The surface that the nanobody came to cover on its target, a plasmid stabilization system protein from Methylococcaceae, was largely helical, with a short stretch of strand from near the N terminus. It mixed aromatic and aliphatic side chains with both acidic and basic ones.

Target sequence: MKFYFHPQAREELEQAIQFYKSQQAGLEKRFLEAVDDAITRVCRNPLIYRKIDESARKCRLLHFPYAVIFRLASEQIEIVAIMHIRRQPDYWKNRK

Starting nanobody: QVQLQESGGGLVQAGGSLRLSCAASGRTDNLKGMGWYRQAPGKERELVATIILRIFTLYADSVRGRFTIARDNAKNTVYLQMNSLNPEDTAVYYCNAKDRGESPGDSPEYWGQGTQVTVSS

Predicted starting complex, target first:
């Protein structure tokens, strides 16, 4: 299944990459691989992830304190947020 | 199931430029990343540049600002524009593609045959 990023989700991913790069060289690559793994799992079988509101669903990353927030829209996956799990759980809900 | 066809290598003077290309064919629907690695004689293969999630690029520190990776998704082709080349860039350059696989934990990789880049002083 195809996917695309909401612009604000892309910004969040870019910010997280810069953070992990500043913490340790190579850590940003591991983070990106974890995001890619999560998106791969979502694209393979999106309906196994329970809805967390009217349309959005959540998939946690392996090894990092982030989740992918996504919606199913017209046979595609919209990545709504790359959310740190300690953030306010609904800050992304007005992204369209 | 995926075949990678590389081109664009060669001999170039220091300060010059080359553009590598790698066309992917076969079952490309599940590709999650494409990029370039290089291996100089007596050294380990190292990442040069990769593009993942269709939009995020990672570069080795040694090439940042000089090399640019781009992907043409319609053609399943990835390009490496190499500018300001120096003799330390001399290596065999390999195209790499990573497949999502069909099962958890299954993430096949595909490699091109390699193309030689030689930078003379």
């Amino acid at each position: 299944m195809k996917f695309y990023f909401h612009p604000q989700a892309r910004e969040e991913l870019e910010q997280a990459i810069q953070f992990y790069k500043s913490q340790q060289a190579g850590l940003e690559k591991r983070f990106l691989e974890a995001v890619d793994d999560a998106i791969t799992r979502v694209c393979r079988n999106p309906l196994i992830y329970r809805k967390i509101d009217e349309s959005a669903r959540k998939c946690r990353l392996l090894h990092f304190p982030y989740a992918v927030i996504f919606r199913l829209a017209s046979e595609q996956i919209e990545i709504v947020a790359i959310m740190h799990i300690r953030r306010q759980p609904d800050y992304w809900k007005n992204r369209k | 199931q995926v075949q990678l066809q590389e081109s664009g290598g060669g001999l170039v003077q220091a300060g010059g430029s080359l553009r590598l290309s790698c066309a992917a064919s076969g079952r490309t629907d599940n590709l999650k990343g494409m990029g370039w690695y290089r291996q100089a004689p007596g050294k380990e293969r190292e990442l040069v540049a990769t593009i993942i999630l269709r939009i995020f690029t990672l570069y080795a520190d040694s090439v940042r600002g000089r090399f640019t990776i781009a992907r043409d998704n319609a053609k399943n082709t990835v390009y490496l524009q190499m500018n300001s080349l120096n003799p330390e860039d001399t290596a065999v350059y390999y195209c790499n593609a990573k497949d999502r696989g069909e099962s958890p934990g299954d993430s096949p990789e595909y490699w091109g045959q390699g193309t030689q880049v030689t930078v003379s002083s």

All structures and effects reported here were computed with a structural model and, though plausible, remain untested by experiment. Residues were numbered sequentially along each chain, not by an antibody scheme, and every substitution was made in the binder. The starting design, which could not be placed reliably on the target, served as the first running best.

## Round 1: K98->V

The CDR3 substitution K98->V was predicted to leave binding about the same. Neither the lysine nor the smaller, uncharged valine gave a dependable complex, and the starting design was retained.

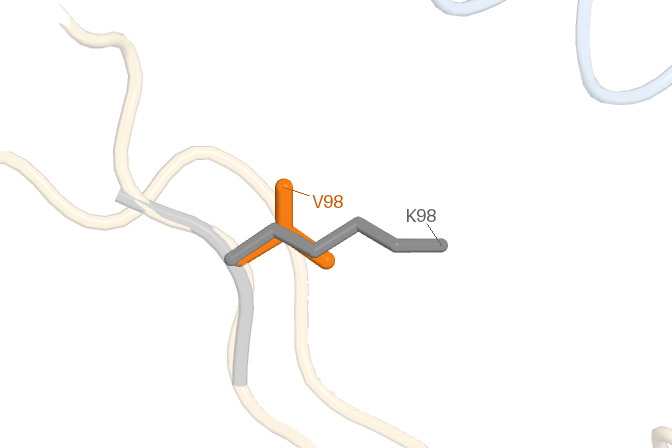
K98->V, with the old binder laid onto the new pose, the old side chain gray and the new one orange; target residues, blue in other close-ups, were too distant to draw. Only one of the repeated predictions is pictured each time, with dashes for its possible hydrogen bonds; the text goes by what most predictions agree on, which may be fewer bonds.

## Round 2: F56->A

In CDR2, F56->A made no appreciable difference to predicted binding. The binder's placement was uncertain with or without the aromatic ring, and the substitution was set aside.

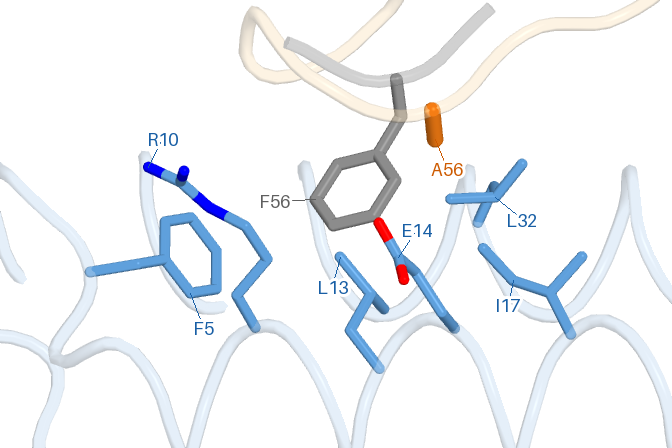
F56->A beside target F5, R10, L13, E14, I17 and L32.

## Round 3: I52->V/S103->E

The I52->V/S103->E variant was predicted to bind much as the running best did. Shortening a CDR2 side chain while adding a negative charge to CDR3 left the interface unresolved, and neither change was kept.

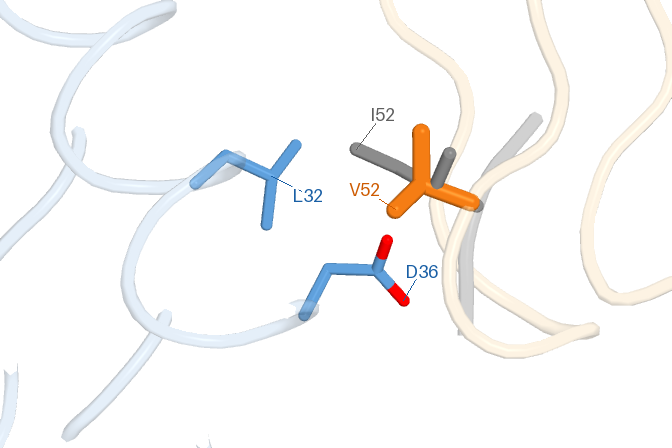
I52->V with target L32 and D36.

## Round 4: I52->P

I52->P was predicted to weaken binding and was discarded. No trustworthy contacts were available to explain this, although proline restricts the backbone and lacks an amide hydrogen, so it may have distorted CDR2.

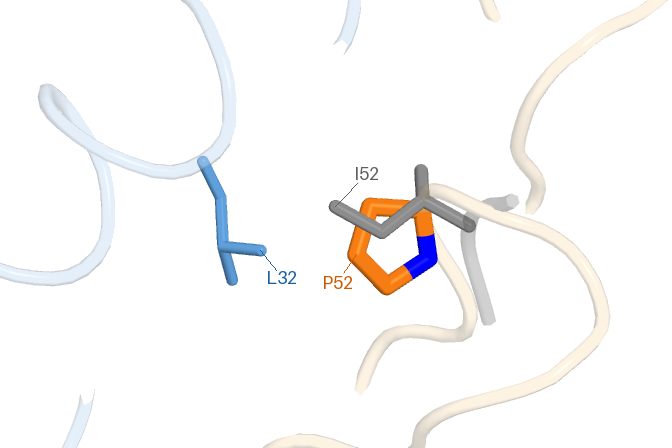
I52->P next to target L32.

## Round 5: L53->Q/E102->Q

With L53->Q/E102->Q, predicted binding was essentially unchanged. Neutral, polar glutamines replaced a hydrophobic residue in CDR2 and an acidic one in CDR3, but the binder still found no definite position. The starting design remained the running best.

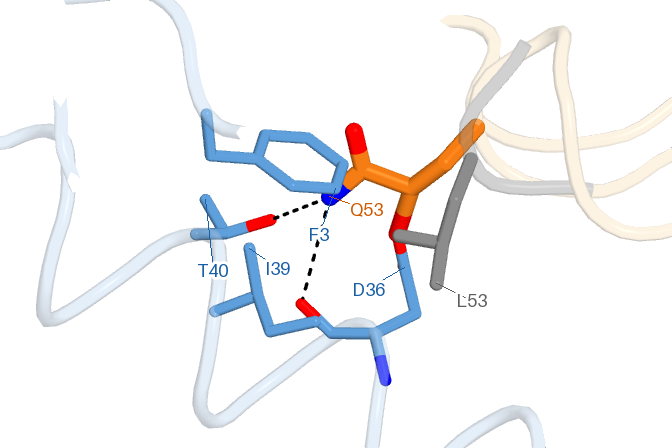
L53->Q with target F3, D36, I39 and T40, the old binder laid onto the new pose.

## Round 6: I55->D

The CDR2 substitution I55->D was predicted to strengthen binding. Where no partner could be assigned to the isoleucine, the aspartate formed a salt bridge with target R10, and the complex was well defined for the first time. Pairing opposite charges probably helped to fix the loop at one place on the helical surface. D55 was carried forward.

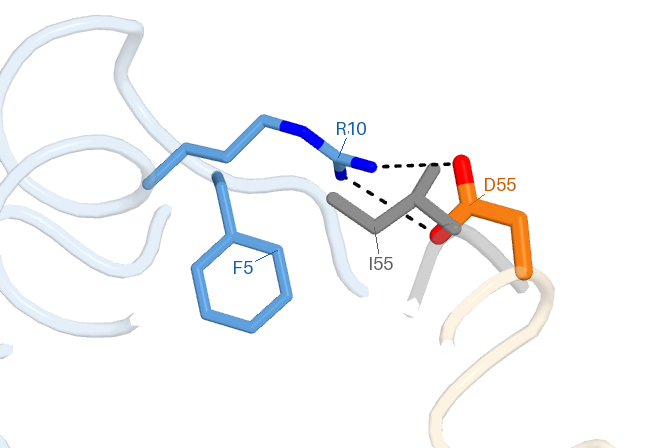
I55->D with target F5 and R10.

## Round 7: F56->A

Repeated in the presence of D55, F56->A was predicted to weaken binding greatly. The phenylalanine had lain against target R10, L13, E14, I17 and L32, a patch offering hydrophobic side chains and the aliphatic stems of charged ones. Alanine presumably covered too little of it, and the binder's placement became uncertain again, so F56 stayed. The same substitution had been neutral in round 2, probably because there was then no settled interface to lose.

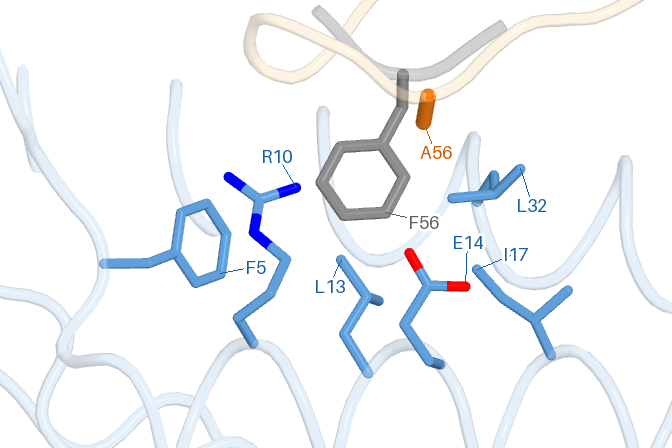
F56->A among target F5, R10, L13, E14, I17 and L32.

## Round 8: K32->R/L58->I

The binder carrying K32->R/L58->I was predicted to bind more tightly and became the running best. In CDR1, arginine preserved the lysine's salt bridge with target D36, while in CDR2 isoleucine rested on target K29 and L32 as leucine had. These unchanged partners did not explain the gain, and neither substitution could be credited separately.

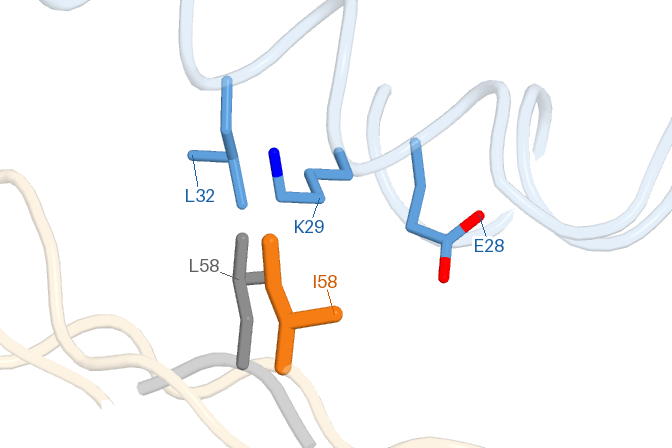
L58->I with target E28, K29 and L32.

## Round 9: I52->M

I52->M was predicted to strengthen binding and was adopted. Isoleucine had contacted only target L32, whereas methionine also reached target E33 and D36. Its longer, unbranched chain may have followed the helix better than isoleucine could, a reach that the valine and proline tried earlier also lacked.

Elsewhere, binder N30 gained a hydrogen bond to target R44, replacing one from the backbone of binder R100. Binder R32 also settled against target E33, and framework Y37 formed a hydrogen bond to target K29, so the benefit may have been spread across the interface.

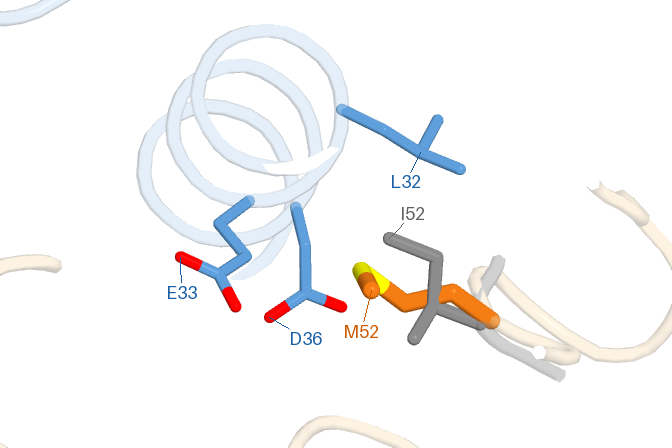
I52->M with target L32, E33 and D36.

## Round 10: T57->A

The T57->A variant was predicted to bind more tightly, and the alanine was kept. Neither residue at this CDR2 position touched the target consistently, but nearby contacts changed. Binder M52 gained contact with target K29, and binder L53 exchanged target L32 and V35 for F5. The effect was therefore probably indirect, perhaps through a small adjustment of the loop.

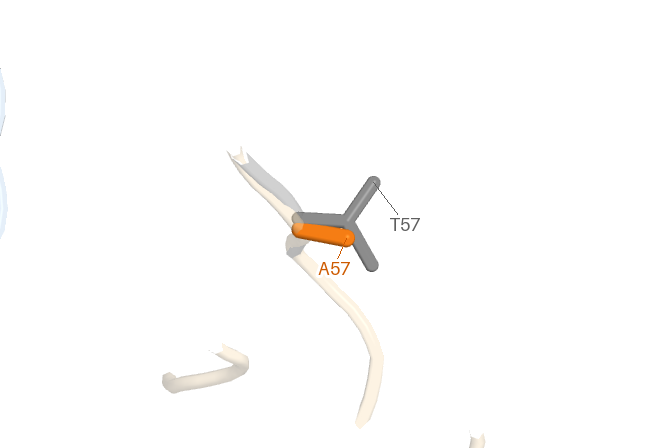
T57->A, with no target residue near enough to draw.

## Round 11: R54->A

R54->A was predicted to weaken binding sharply, and the arginine was retained. It had formed a hydrogen bond to the backbone of target F3, in the strand, whereas alanine made no lasting contact. Binder R32 also lost its hold on target E33, and binder Y37 its hydrogen bond to target K29. New packing by binder L47, M52 and L53 did not compensate. The long arginine appeared to tether CDR2 to the strand, which may have steadied contacts further away.

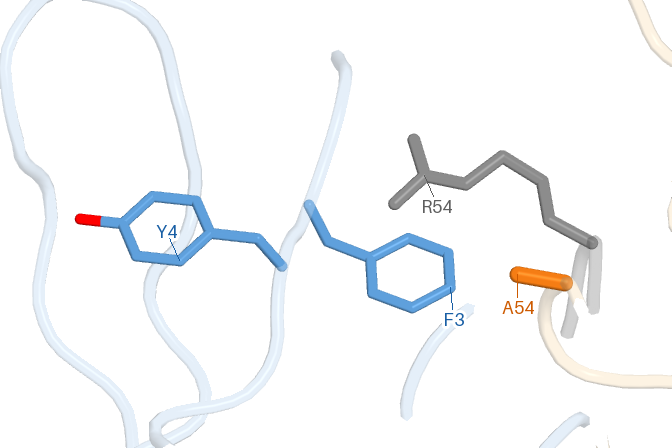
R54->A with target F3 and Y4.

## Round 12: L53->V/E109->D

With L53->V/E109->D, the binder was predicted to bind far more weakly, and both changes were dropped. Binder L53 had nestled against target F3, F5, D36 and I39, spanning strand and helix, while E109 in CDR3 had only grazed target K29. The variant could no longer be positioned reliably. Valine may have been too short to span that site, although this round alone could not separate the two substitutions.

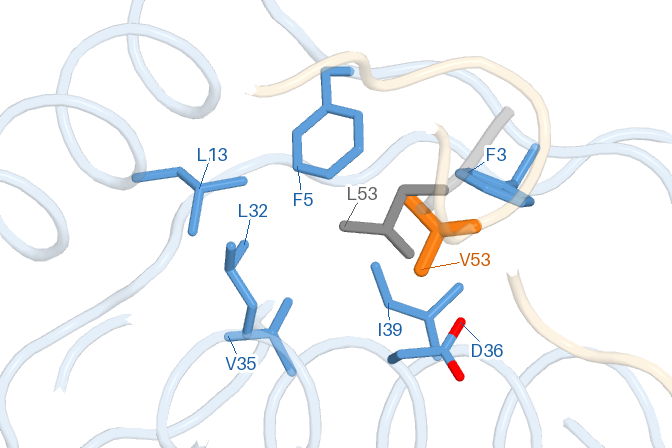
L53->V among target F3, F5, L13, L32, V35, D36 and I39.

## Round 13: R32->H

In CDR1, R32->H was predicted to strengthen binding, giving a new running best. Arginine had lain against target E33 and D36, with a hydrogen bond to the backbone of the former and a salt bridge to the latter. Histidine kept the packing against target E33 and made a hydrogen bond to D36, while binder K98 lost its packing against target E33.

The contacts alone did not account for the improvement. A compact ring has less flexibility to lose on binding, which may have helped, and a salt bridge was evidently not required from this position.

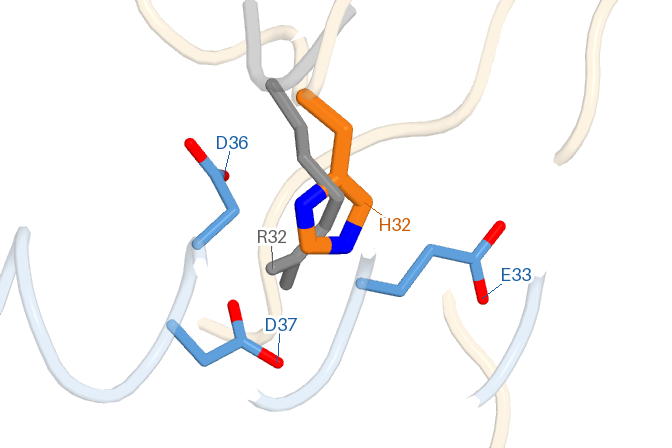
R32->H with target E33, D36 and D37.

## Round 14: E109->D

On its own, E109->D left predicted binding about level and was not adopted. Aspartate, like glutamate, only brushed target K29, and added packing of binder Y37 and L47 against that lysine brought no clear benefit. This pointed to L53->V as the likely cause of the loss in round 12, though binder position 32 had changed in between.

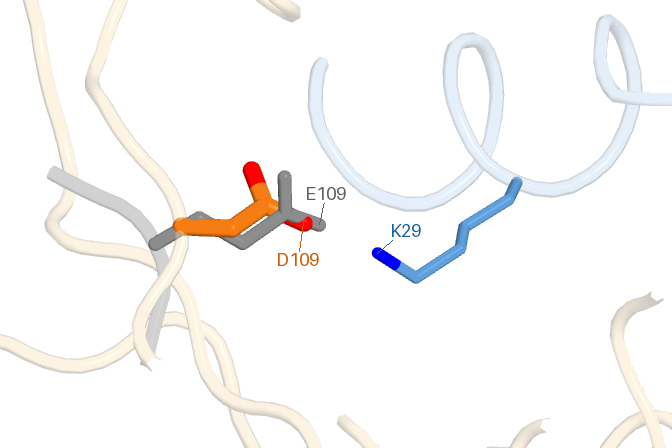
E109->D near target K29.

## Round 15: L53->R/F56->L

The pair L53->R/F56->L was predicted to weaken binding severely and was rejected. At binder position 53, arginine gave up the leucine's packing against target F3, F5, D36 and I39 for a glancing contact with D36. At position 56, leucine met target F5, L32 and D36, leaving behind the ring's contacts with target R10, L13, E14 and I17.

The binder shifted, gaining contacts around target E33 and D36 but losing its hydrogen bonds to target R44 and F3. A charge in a largely hydrophobic site, the loss of the broad ring, or both could have been responsible.

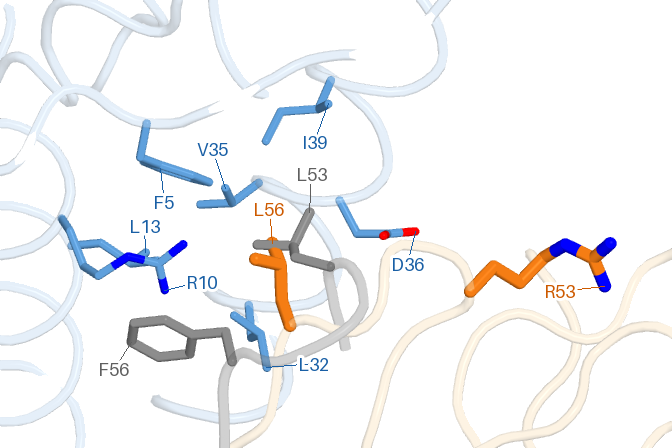
L53->R/F56->L with target F5, R10, L13, L32, V35, D36 and I39.

## Round 16: R54->A/K98->V

The R54->A/K98->V variant was predicted to bind much more weakly, and the running best stood. Binder R54 had rested on target F3 and hydrogen-bonded to its backbone, while binder K98 had formed a salt bridge with target E33. Without them, no well-defined complex emerged. Round 11 suggested that losing the arginine was sufficient for a large drop, so the lysine's contribution remained unknown.

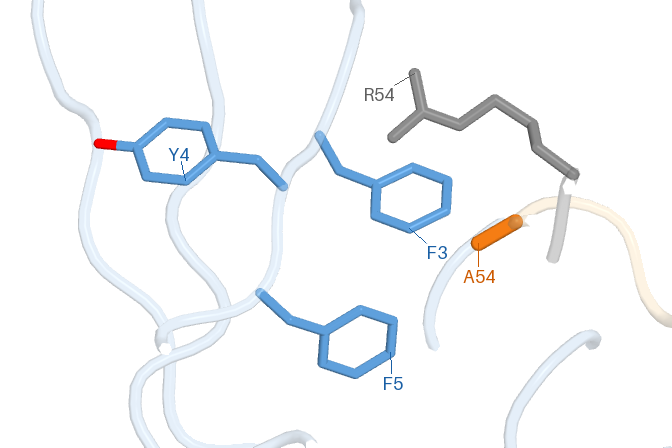
R54->A with target F3, Y4 and F5, the variant laid onto the earlier design's pose.

## Round 17: L31->I

The CDR1 substitution L31->I was predicted to weaken binding greatly and was not kept. Neither isomer made a persistent contact with the target, yet the binder moved. It lost the contacts of its N30, H32 and M52 with target R44, E33 and K29, respectively. Binder L47 and the backbone of binder G101 picked up target K29 and R44, but binder R64 came close to the similarly charged target K21. Branching nearer the backbone may have altered how CDR1 packed within the nanobody, displacing the neighbouring residues that met the target.

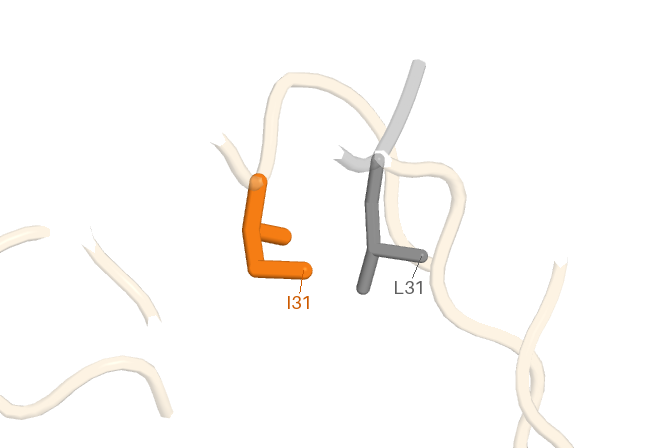
L31->I, with no target residue within drawing range.

## The resulting interface

The best design overall was that of round 13, which carried K32->H/I52->M/I55->D/T57->A/L58->I relative to the start. It was predicted to bind far more tightly than the starting nanobody, through a confidently modelled interface.

Final sequence: QVQLQESGGGLVQAGGSLRLSCAASGRTDNLHGMGWYRQAPGKERELVATIMLRDFAIYADSVRGRFTIARDNAKNTVYLQMNSLNPEDTAVYYCNAKDRGESPGDSPEYWGQGTQVTVSS

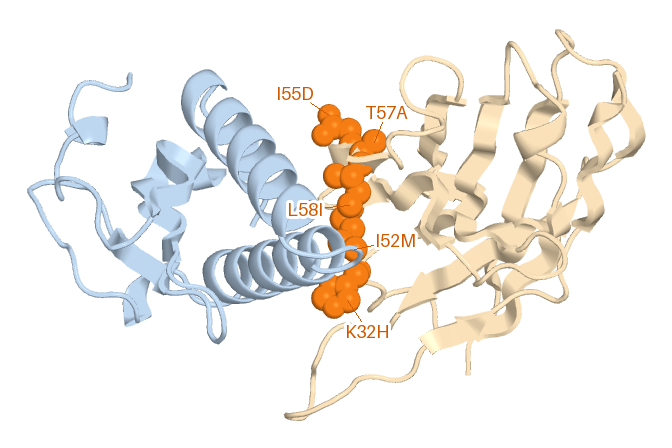
The whole final complex, with the target pale blue, the binder pale orange and the side chains that differ from the start as orange spheres.

The predictions favored an interface carried by CDR2. Its hydrophobic centre comprised an aromatic F56 on the target patch around L13, I17 and L32, and L53 against target F3, F5 and I39, with a flexible M52 and an aliphatic I58 along the helix bearing target K29 and L32. Two polar anchors accompanied these: an acidic D55 paired with target R10, and a long R54 reaching the backbone of target F3. Alanine was preferred to threonine at binder position 57.

Outside CDR2, the predictions favored histidine at binder position 32, facing target E33 and D36. Binder N30 met target R44, binder Y37 and N96 met target K29, binder Y59 and D61 met target K21, and binder K98 and R100 paired with target E33 and D36, although the individual worth of these polar contacts was not established.

The predictions disfavored trimming binder R54 or F56 to alanine, placing proline at position 52 and, less certainly, shortening or charging L53. They also favored keeping leucine at binder position 31, where even a conservative substitution without steady target contact unsettled the modelled interface.